# Nanobody substitutions against a DUF4937 domain

The target is a DUF4937 domain-containing protein from a Verrucomicrobiota bacterium.

Target sequence: MLAKWIAVDASNRAAFDEAQKRWSDLAEHDGFIAQVGGWVDAFPAKAGILGLWRSFGAYRQFMETGHAEIALQQKEICERIDITVAGVIMHINQPDPQLLAGSAACLRVSDVTLQPNSSPIFVARQLEIWNPALGSAEGMLGALVCRVDGNHDRFLAASFWRDRAALENFQATIFPATSKEAETDTYTKSLVSYHFALEPGWRVVKAH

Starting nanobody (VHH), numbered sequentially along the chain: EVQLVESGGGLVQAGGSLRLSCVASGITFKIKSMAWYRQPPGNERDWVATIVPKKTGYADSVKGRFTVSRDNAKNTLYLQMNSLEPEDTATYYCWDIKRRIWGQGTLVTVSS

In silico complex, binder last:
Amino acid sequence: MLAKWIAVDASNRAAFDEAQKRWSDLAEHDGFIAQVGGWVDAFPAKAGILGLWRSFGAYRQFMETGHAEIALQQKEICERIDITVAGVIMHINQPDPQLLAGSAACLRVSDVTLQPNSSPIFVARQLEIWNPALGSAEGMLGALVCRVDGNHDRFLAASFWRDRAALENFQATIFPATSKEAETDTYTKSLVSYHFALEPGWRVVKAH
Amino acid sequence: EVQLVESGGGLVQAGGSLRLSCVASGITFKIKSMAWYRQPPGNERDWVATIVPKKTGYADSVKGRFTVSRDNAKNTLYLQMNSLEPEDTATYYCWDIKRRIWGQGTLVTVSS
């Protein structure tokens, strides 16, 4: 399974909102699972979009046949588009990503750059400390840990939340305690976090 | 000095099984956190499996086919590999996570 993370700078929010609604045809593509997104908290001109695909092959086929027209229109209205493609290596709680995308109200995406050659430590601390802490958090529906394609020292962690209150409580309580227990600063070089409510109009889920 | 030595690699037909061993020597304490990685020919090392005190984890490509285990009395890490596929052909390395030490590797070749 593949995750596509898109961080966008779009100061014209109305134009971007309208453009983002044009992705509804994704539900017709073979191997598509879901796409969700929203406006990043505390950054009024920044949006995050998470796309989920069954395989790199399905994603690549979509990129070759259906992507260019919609992407071109968004480039004309965005100041910056940063795309990260990553393979999913772990699932936490809910194994069905389609159910997560369909039911979550909020998303947290962490983009983690590790100290050189620290991916084995990262994986161990996820299994032993972070994943159990996430899995026990009230209102955490499920999460994905992803390795960035072509960079074995960079990871994405996406967690799906029932509501904003649950996410805020996790950030205020469980996150700092877990980061201290895992000694996360000893194996990470940088961490960038995006928190946002999901826009209902941007949600695309593969129909059964 | 801590040394890791892998063994149990070899040639096997698709659908077959192998058990790899990684023996740690020069350790006065029990092994706690260990991993298996593999390097396919001409490629980078990929994560296979990790064992920590209370949990195991597997890459999606091997989940349900491979099992990591350890024998603390023997300071030995194992990788049981079942239902082997040609894509599993690689040099397999054990890794001590805390000490950041690799073994020398053992070659597994899966023929179709």

All structures and binding outcomes described here are computational predictions, and none has been measured.

## Round 1: I97P+R100Y

Both substitutions lie in the nanobody's CDR3. Ile97 rests against Ile121 and Ala124 in a target helix, and Arg100 also lies against Ile121. The pair is predicted to impair binding, and the starting design remains the current lead.

The variant cannot be placed reliably on the target, so its contacts are unknown. Proline restricts the backbone and may distort the loop, but the tyrosine could also be responsible.

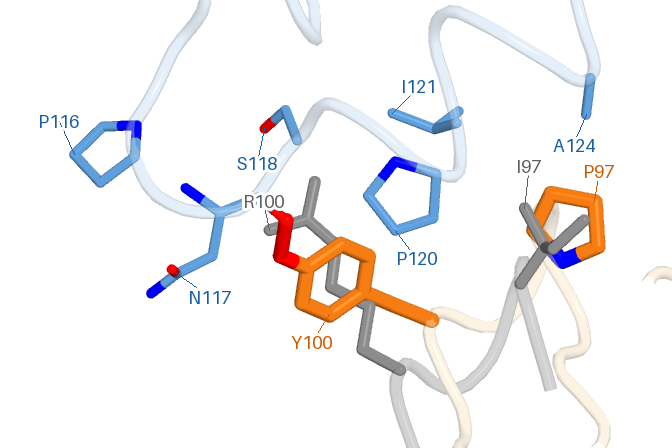
I97P+R100Y near target Pro120, Ile121 and Ala124, with old side chains in gray, new ones in orange and target residues in blue. Only one of the repeated predictions is pictured each time, with dashes for its possible hydrogen bonds; the text counts only contacts that most of the models share.

## Round 2: K30R+K55L

Lys30 in CDR1 has no consistent contact with the target, while Lys55 in CDR2 only grazes target Leu127. Predicted affinity rises sharply, and this variant becomes the current lead.

Arg30 makes no lasting contact either, but Leu55 settles against Leu127. Nanobody Trp47 now reaches the same leucine, and framework Glu44 gains a salt bridge to target Arg147 and a contact with Gly150, although Ile97 loses touch with target Ala124. Replacing a charged side chain with a branched hydrocarbon plausibly helps bury Leu127. The contacts thus point toward K55L, but neither substitution is tested alone, and both are carried forward.

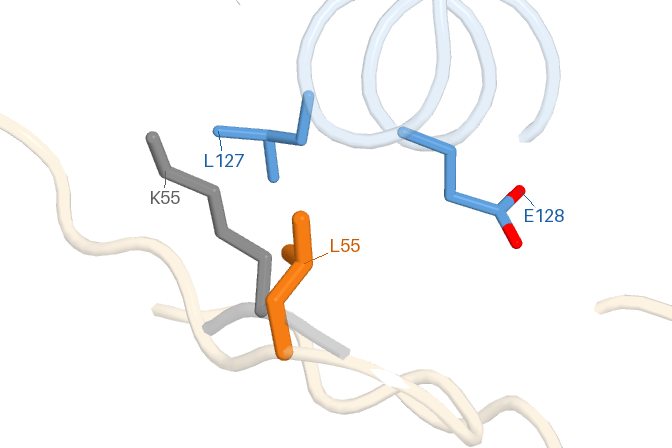
K55L beside target Leu127 and Glu128.

## Round 3: P53K

Pro53 in CDR2 makes only glancing contact with target Glu128. Lysine here is expected to hurt binding considerably, so the current lead is unchanged.

Lys53 forms a salt bridge with Glu128, which does not explain the decline. One possibility is that proline holds CDR2 in a useful shape, and that an ion pair competing with water cannot repay the loss of that rigidity.

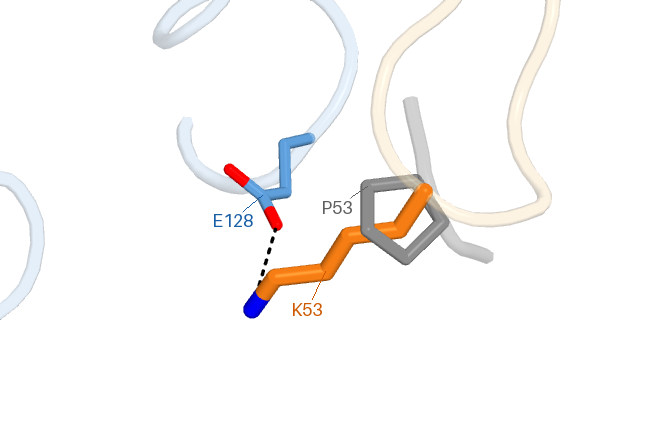
P53K beside target Glu128.

## Round 4: P53K+T56A

The same replacement of Pro53, at the fringe of target Glu128, is combined with a change at CDR2 Thr56, which has no regular partner on the target. Predicted affinity falls relative to the current lead, and neither substitution is kept.

Lys53 again pairs with Glu128, and Ala56 makes no persistent contact. The decline is smaller than with P53K alone, so T56A may soften the penalty, though the contacts do not show how.

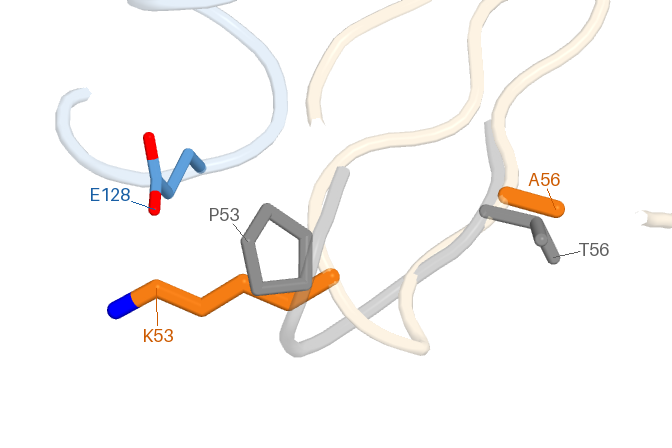
P53K+T56A, shown with target Glu128.

## Round 5: V52R+I97M

In the current lead, CDR2 Val52 sits against target Glu128 and CDR3 Ile97 against target Ile121. Together the substitutions are predicted to impair binding severely, and they are dropped.

Arg52 makes a salt bridge to Glu128, while Met97 contacts Ala124 instead of Ile121. Both changes exchange a compact, branched side chain for a long, flexible one, which may loosen the fit against the helix. Their effects cannot be separated, but a new ion pair with Glu128 again fails to deliver a predicted gain.

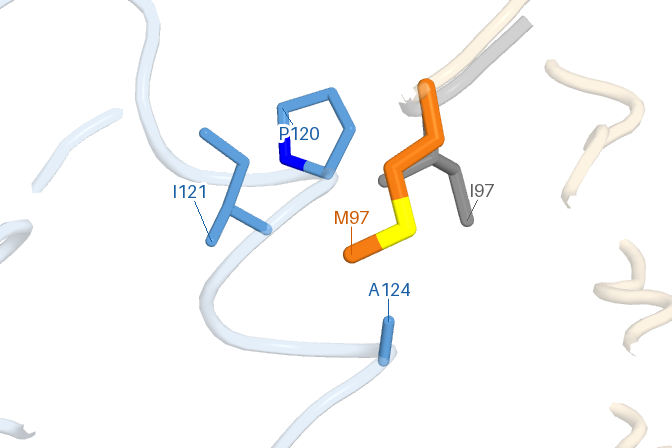
I97M near target Pro120, Ile121 and Ala124.

## Round 6: T50D+G57P

Within CDR2, Thr50 lies against target Ala124 and Leu127, and Gly57 just brushes Leu127. A large fall in predicted affinity follows, leaving the current lead in place.

No dependable model of the complex emerges. Aspartate would bring a charge onto a nonpolar surface, and proline would forbid many backbone angles open to glycine. Either could plausibly disrupt this part of the interface.

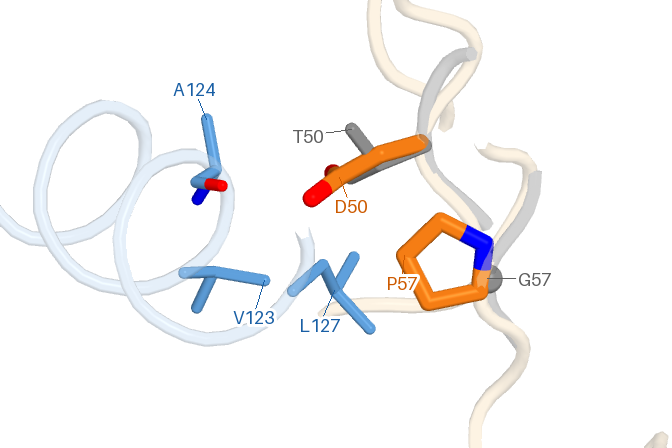
T50D+G57P, overlaid on the current lead's pose, with target Val123, Ala124 and Leu127.

## Round 7: V52K+A59I

Nanobody Val52 contacts target Glu128, while Ala59, at the end of CDR2, lightly touches Ile89 in a target strand. These substitutions are expected to hurt binding substantially and are not retained.

The variant's position on the target is uncertain. Lysine, like arginine before it, may be too long and polar for position 52, or isoleucine may need more room than position 59 offers.

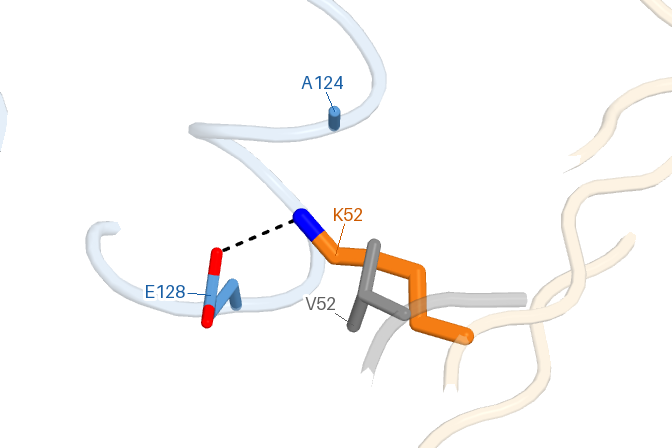
V52K near target Ala124 and Glu128.

## Round 8: K98N

Lys98 in CDR3 does not engage the target in any sustained way. Predicted affinity is essentially unchanged with asparagine, and the current lead keeps its lysine.

Asn98 likewise finds no stable partner. The side chain probably lies outside the interface, where its charge and length matter little.

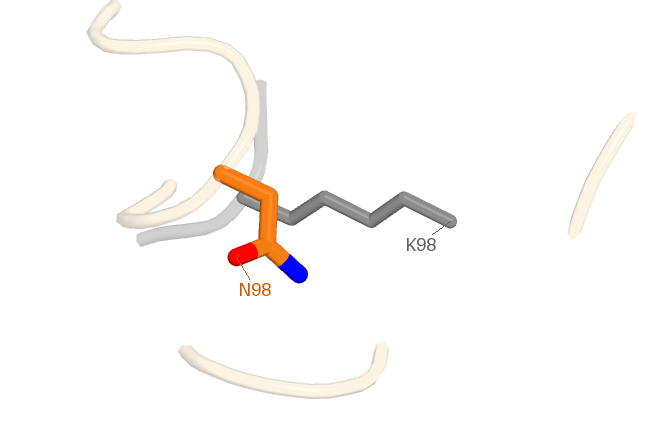
K98N, with no target residue close enough to be drawn.

## Round 9: R100K

In the current lead, CDR3 Arg100 has only marginal contact with target Ile121. The substitution is expected neither to help nor to hurt appreciably, so arginine stays.

Lys100 keeps the positive charge but has no consistent target contact. The light touch on Ile121 appears to contribute little in this design.

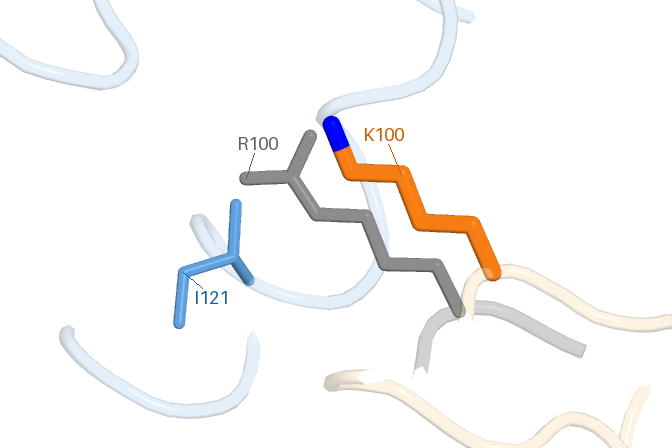
R100K near target Ile121.

## Round 10: V52E+R100G

Val52 in CDR2 rests on target Glu128, and Arg100 in CDR3 skims target Ile121. The combination is predicted to impair binding greatly, and the current lead stands.

The prediction yields no trustworthy arrangement of the two proteins. Glu52 could be repelled by Glu128, and glycine could make CDR3 too flexible. Variants with either sign of charge at position 52 have now fared poorly, which suggests a preference for a small nonpolar residue, although each carries a second substitution.

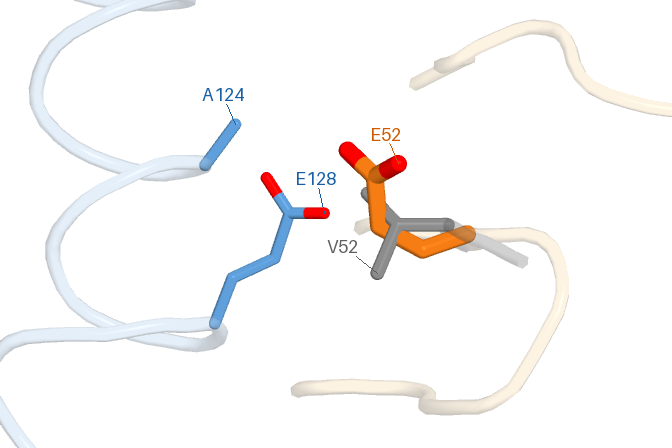
V52E, overlaid on the current lead's pose, with target Ala124 and Glu128.

## Round 11: T50V

Nanobody Thr50 contacts target Ala124 and Leu127, and valine replaces its hydroxyl with a methyl group while keeping nearly the same shape. Predicted affinity falls steeply, so threonine is retained.

This variant cannot be positioned with confidence. Valine might seem well matched to such nonpolar partners, and the contacts do not account for the result. The hydroxyl may help organize the nanobody's own binding surface, a role that neither valine nor the earlier aspartate would reproduce.

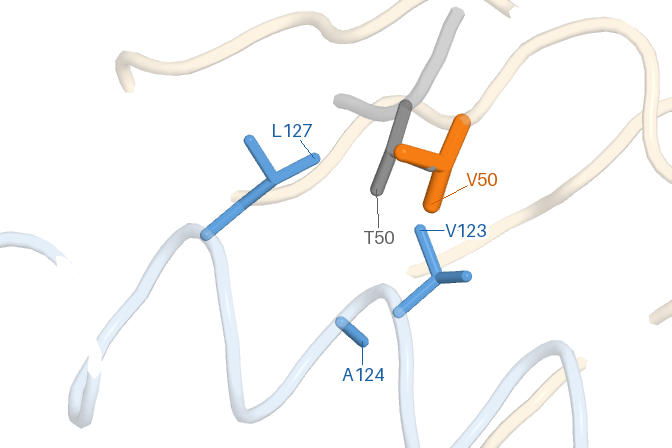
T50V near target Val123, Ala124 and Leu127.

## Round 12: L55S+A59M

In CDR2, Leu55 covers target Leu127 and Ala59 sits at the edge of target Ile89. The pair is expected to hurt binding markedly and is discarded.

Ser55 only grazes Leu127, and Met59 finds no lasting contact. Nanobody Thr50 gains target Val123, and Val52 gains Ala124 and Leu127. However, framework Glu44 loses both its salt bridge to target Arg147 and its contact with Gly150, and Trp47 parts from target Met90. The nanobody seems to shift, perhaps because serine is too small to cover Leu127 or because methionine fits poorly near the strand.

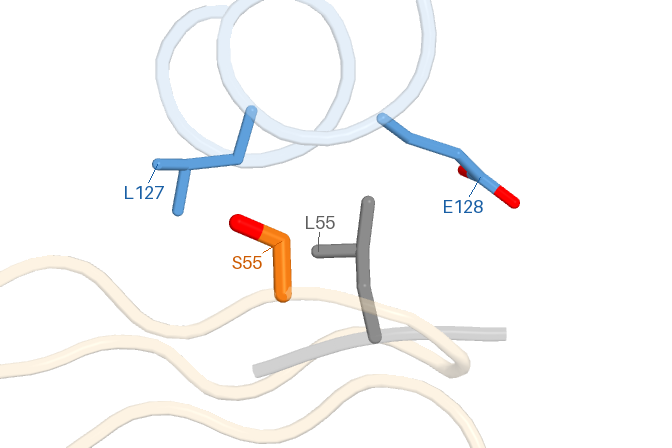
L55S beside target Leu127 and Glu128.

## Round 13: L55Y+A59V

The same nanobody positions change again: Leu55, against target Leu127, and Ala59, in slight contact with target Ile89. Predicted affinity falls far below that of the current lead, and neither change is adopted.

Tyr55 spreads across target Leu127, Glu128 and Pro132, and Val59 fits against Ile89. Meanwhile, nanobody Trp47 loses Leu127, and framework Asp60 loses both its backbone hydrogen bond to Ile89 and its packing against that residue. The larger side chains may gain local contacts by displacing more valuable ones. Every variant that enlarges Ala59 has a much lower predicted affinity, though none tests that change alone.

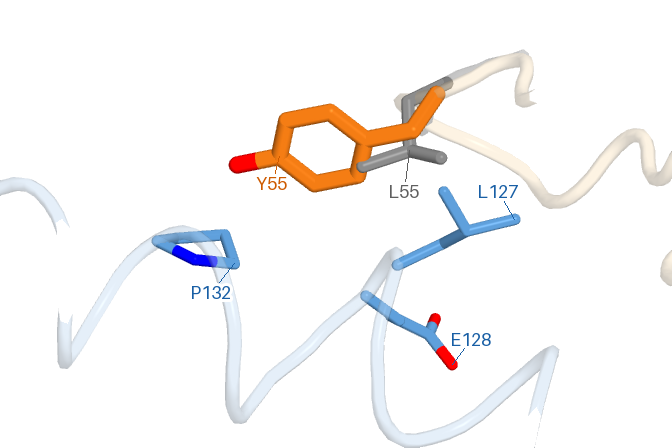
L55Y near target Leu127, Glu128 and Pro132.

## Round 14: T50S+P53H

Thr50 in CDR2 meets target Ala124 and Leu127, while nearby Pro53 scarcely reaches target Glu128. These substitutions are predicted to impair binding heavily, and the current lead is kept.

No reliable bound pose is obtained. Serine preserves the hydroxyl but lacks the methyl group, so position 50 may need both features of threonine. The loss of Pro53, already unfavorable in round 3, could also explain the result.

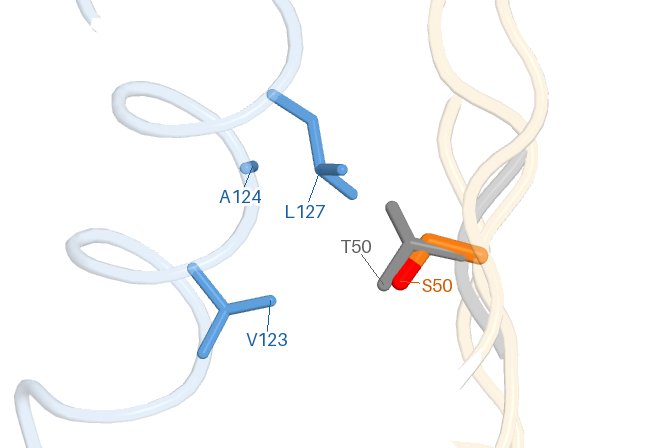
T50S, overlaid on the current lead's pose, with target Val123, Ala124 and Leu127.

## Round 15: W95L

Trp95, at the base of CDR3, lies against target Pro120. Leucine here is expected to help binding greatly, and the variant becomes the current lead.

Leu95 maintains the contact with Pro120, while nanobody Arg100 gains hydrogen bonds to target Ser118 and the backbone of Pro116. The smaller side chain probably lets CDR3 settle closer to the loop preceding the helix without giving up nonpolar contact. Because this is the only substitution in the round, the predicted gain can be assigned to it.

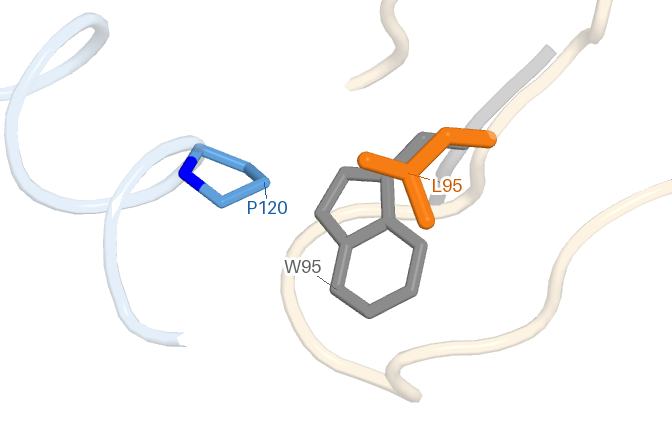
W95L beside target Pro120.

## Final design and what the target favors

The best design overall carries K30R+K55L+W95L. Its predicted affinity is far higher than that of the starting nanobody, and its interface is modelled with confidence.

Final sequence: EVQLVESGGGLVQAGGSLRLSCVASGITFRIKSMAWYRQPPGNERDWVATIVPKLTGYADSVKGRFTVSRDNAKNTLYLQMNSLEPEDTATYYCLDIKRRIWGQGTLVTVSS

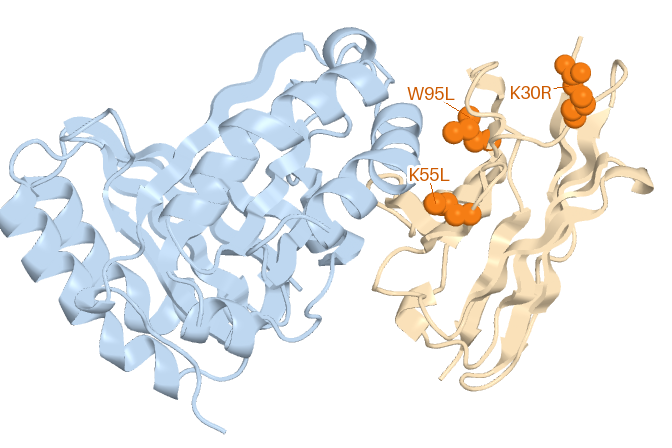
The final complex, with the target in pale blue, the nanobody in pale orange and side chains that differ from the start as orange spheres.

The predictions favor closely fitting, mostly nonpolar side chains along the target's helical surface. Nanobody Tyr37, Leu95 and Ile97 surround target Pro120, with leucine preferred to tryptophan at 95 and Ile97 also touching Ile121. Trp47, Thr50 and Leu55 converge on target Leu127, and Trp47 extends to Ile89, Met90 and Val123. Threonine is favored at 50 even over valine, and proline at 53. Paired substitutions suggest, less firmly, keeping valine at 52, leucine at 55 and alanine at 59.

Polar contacts flank this core. Framework Glu44 and Asp46 form salt bridges with target Arg147, although Glu44 also lies near the like-charged Asp149. Asp60 hydrogen-bonds to the target strand at Ile89 and His91. Arg100 bonds to target Ser118 and the backbones of Pro116 and Asn117, so its earlier interchangeability with lysine may no longer hold. Position 98 appears tolerant.

The predictions weigh against adding charges aimed at target Glu128, replacing Thr50 or Pro53, and introducing bulk that may disturb the framework's contacts with the target strands.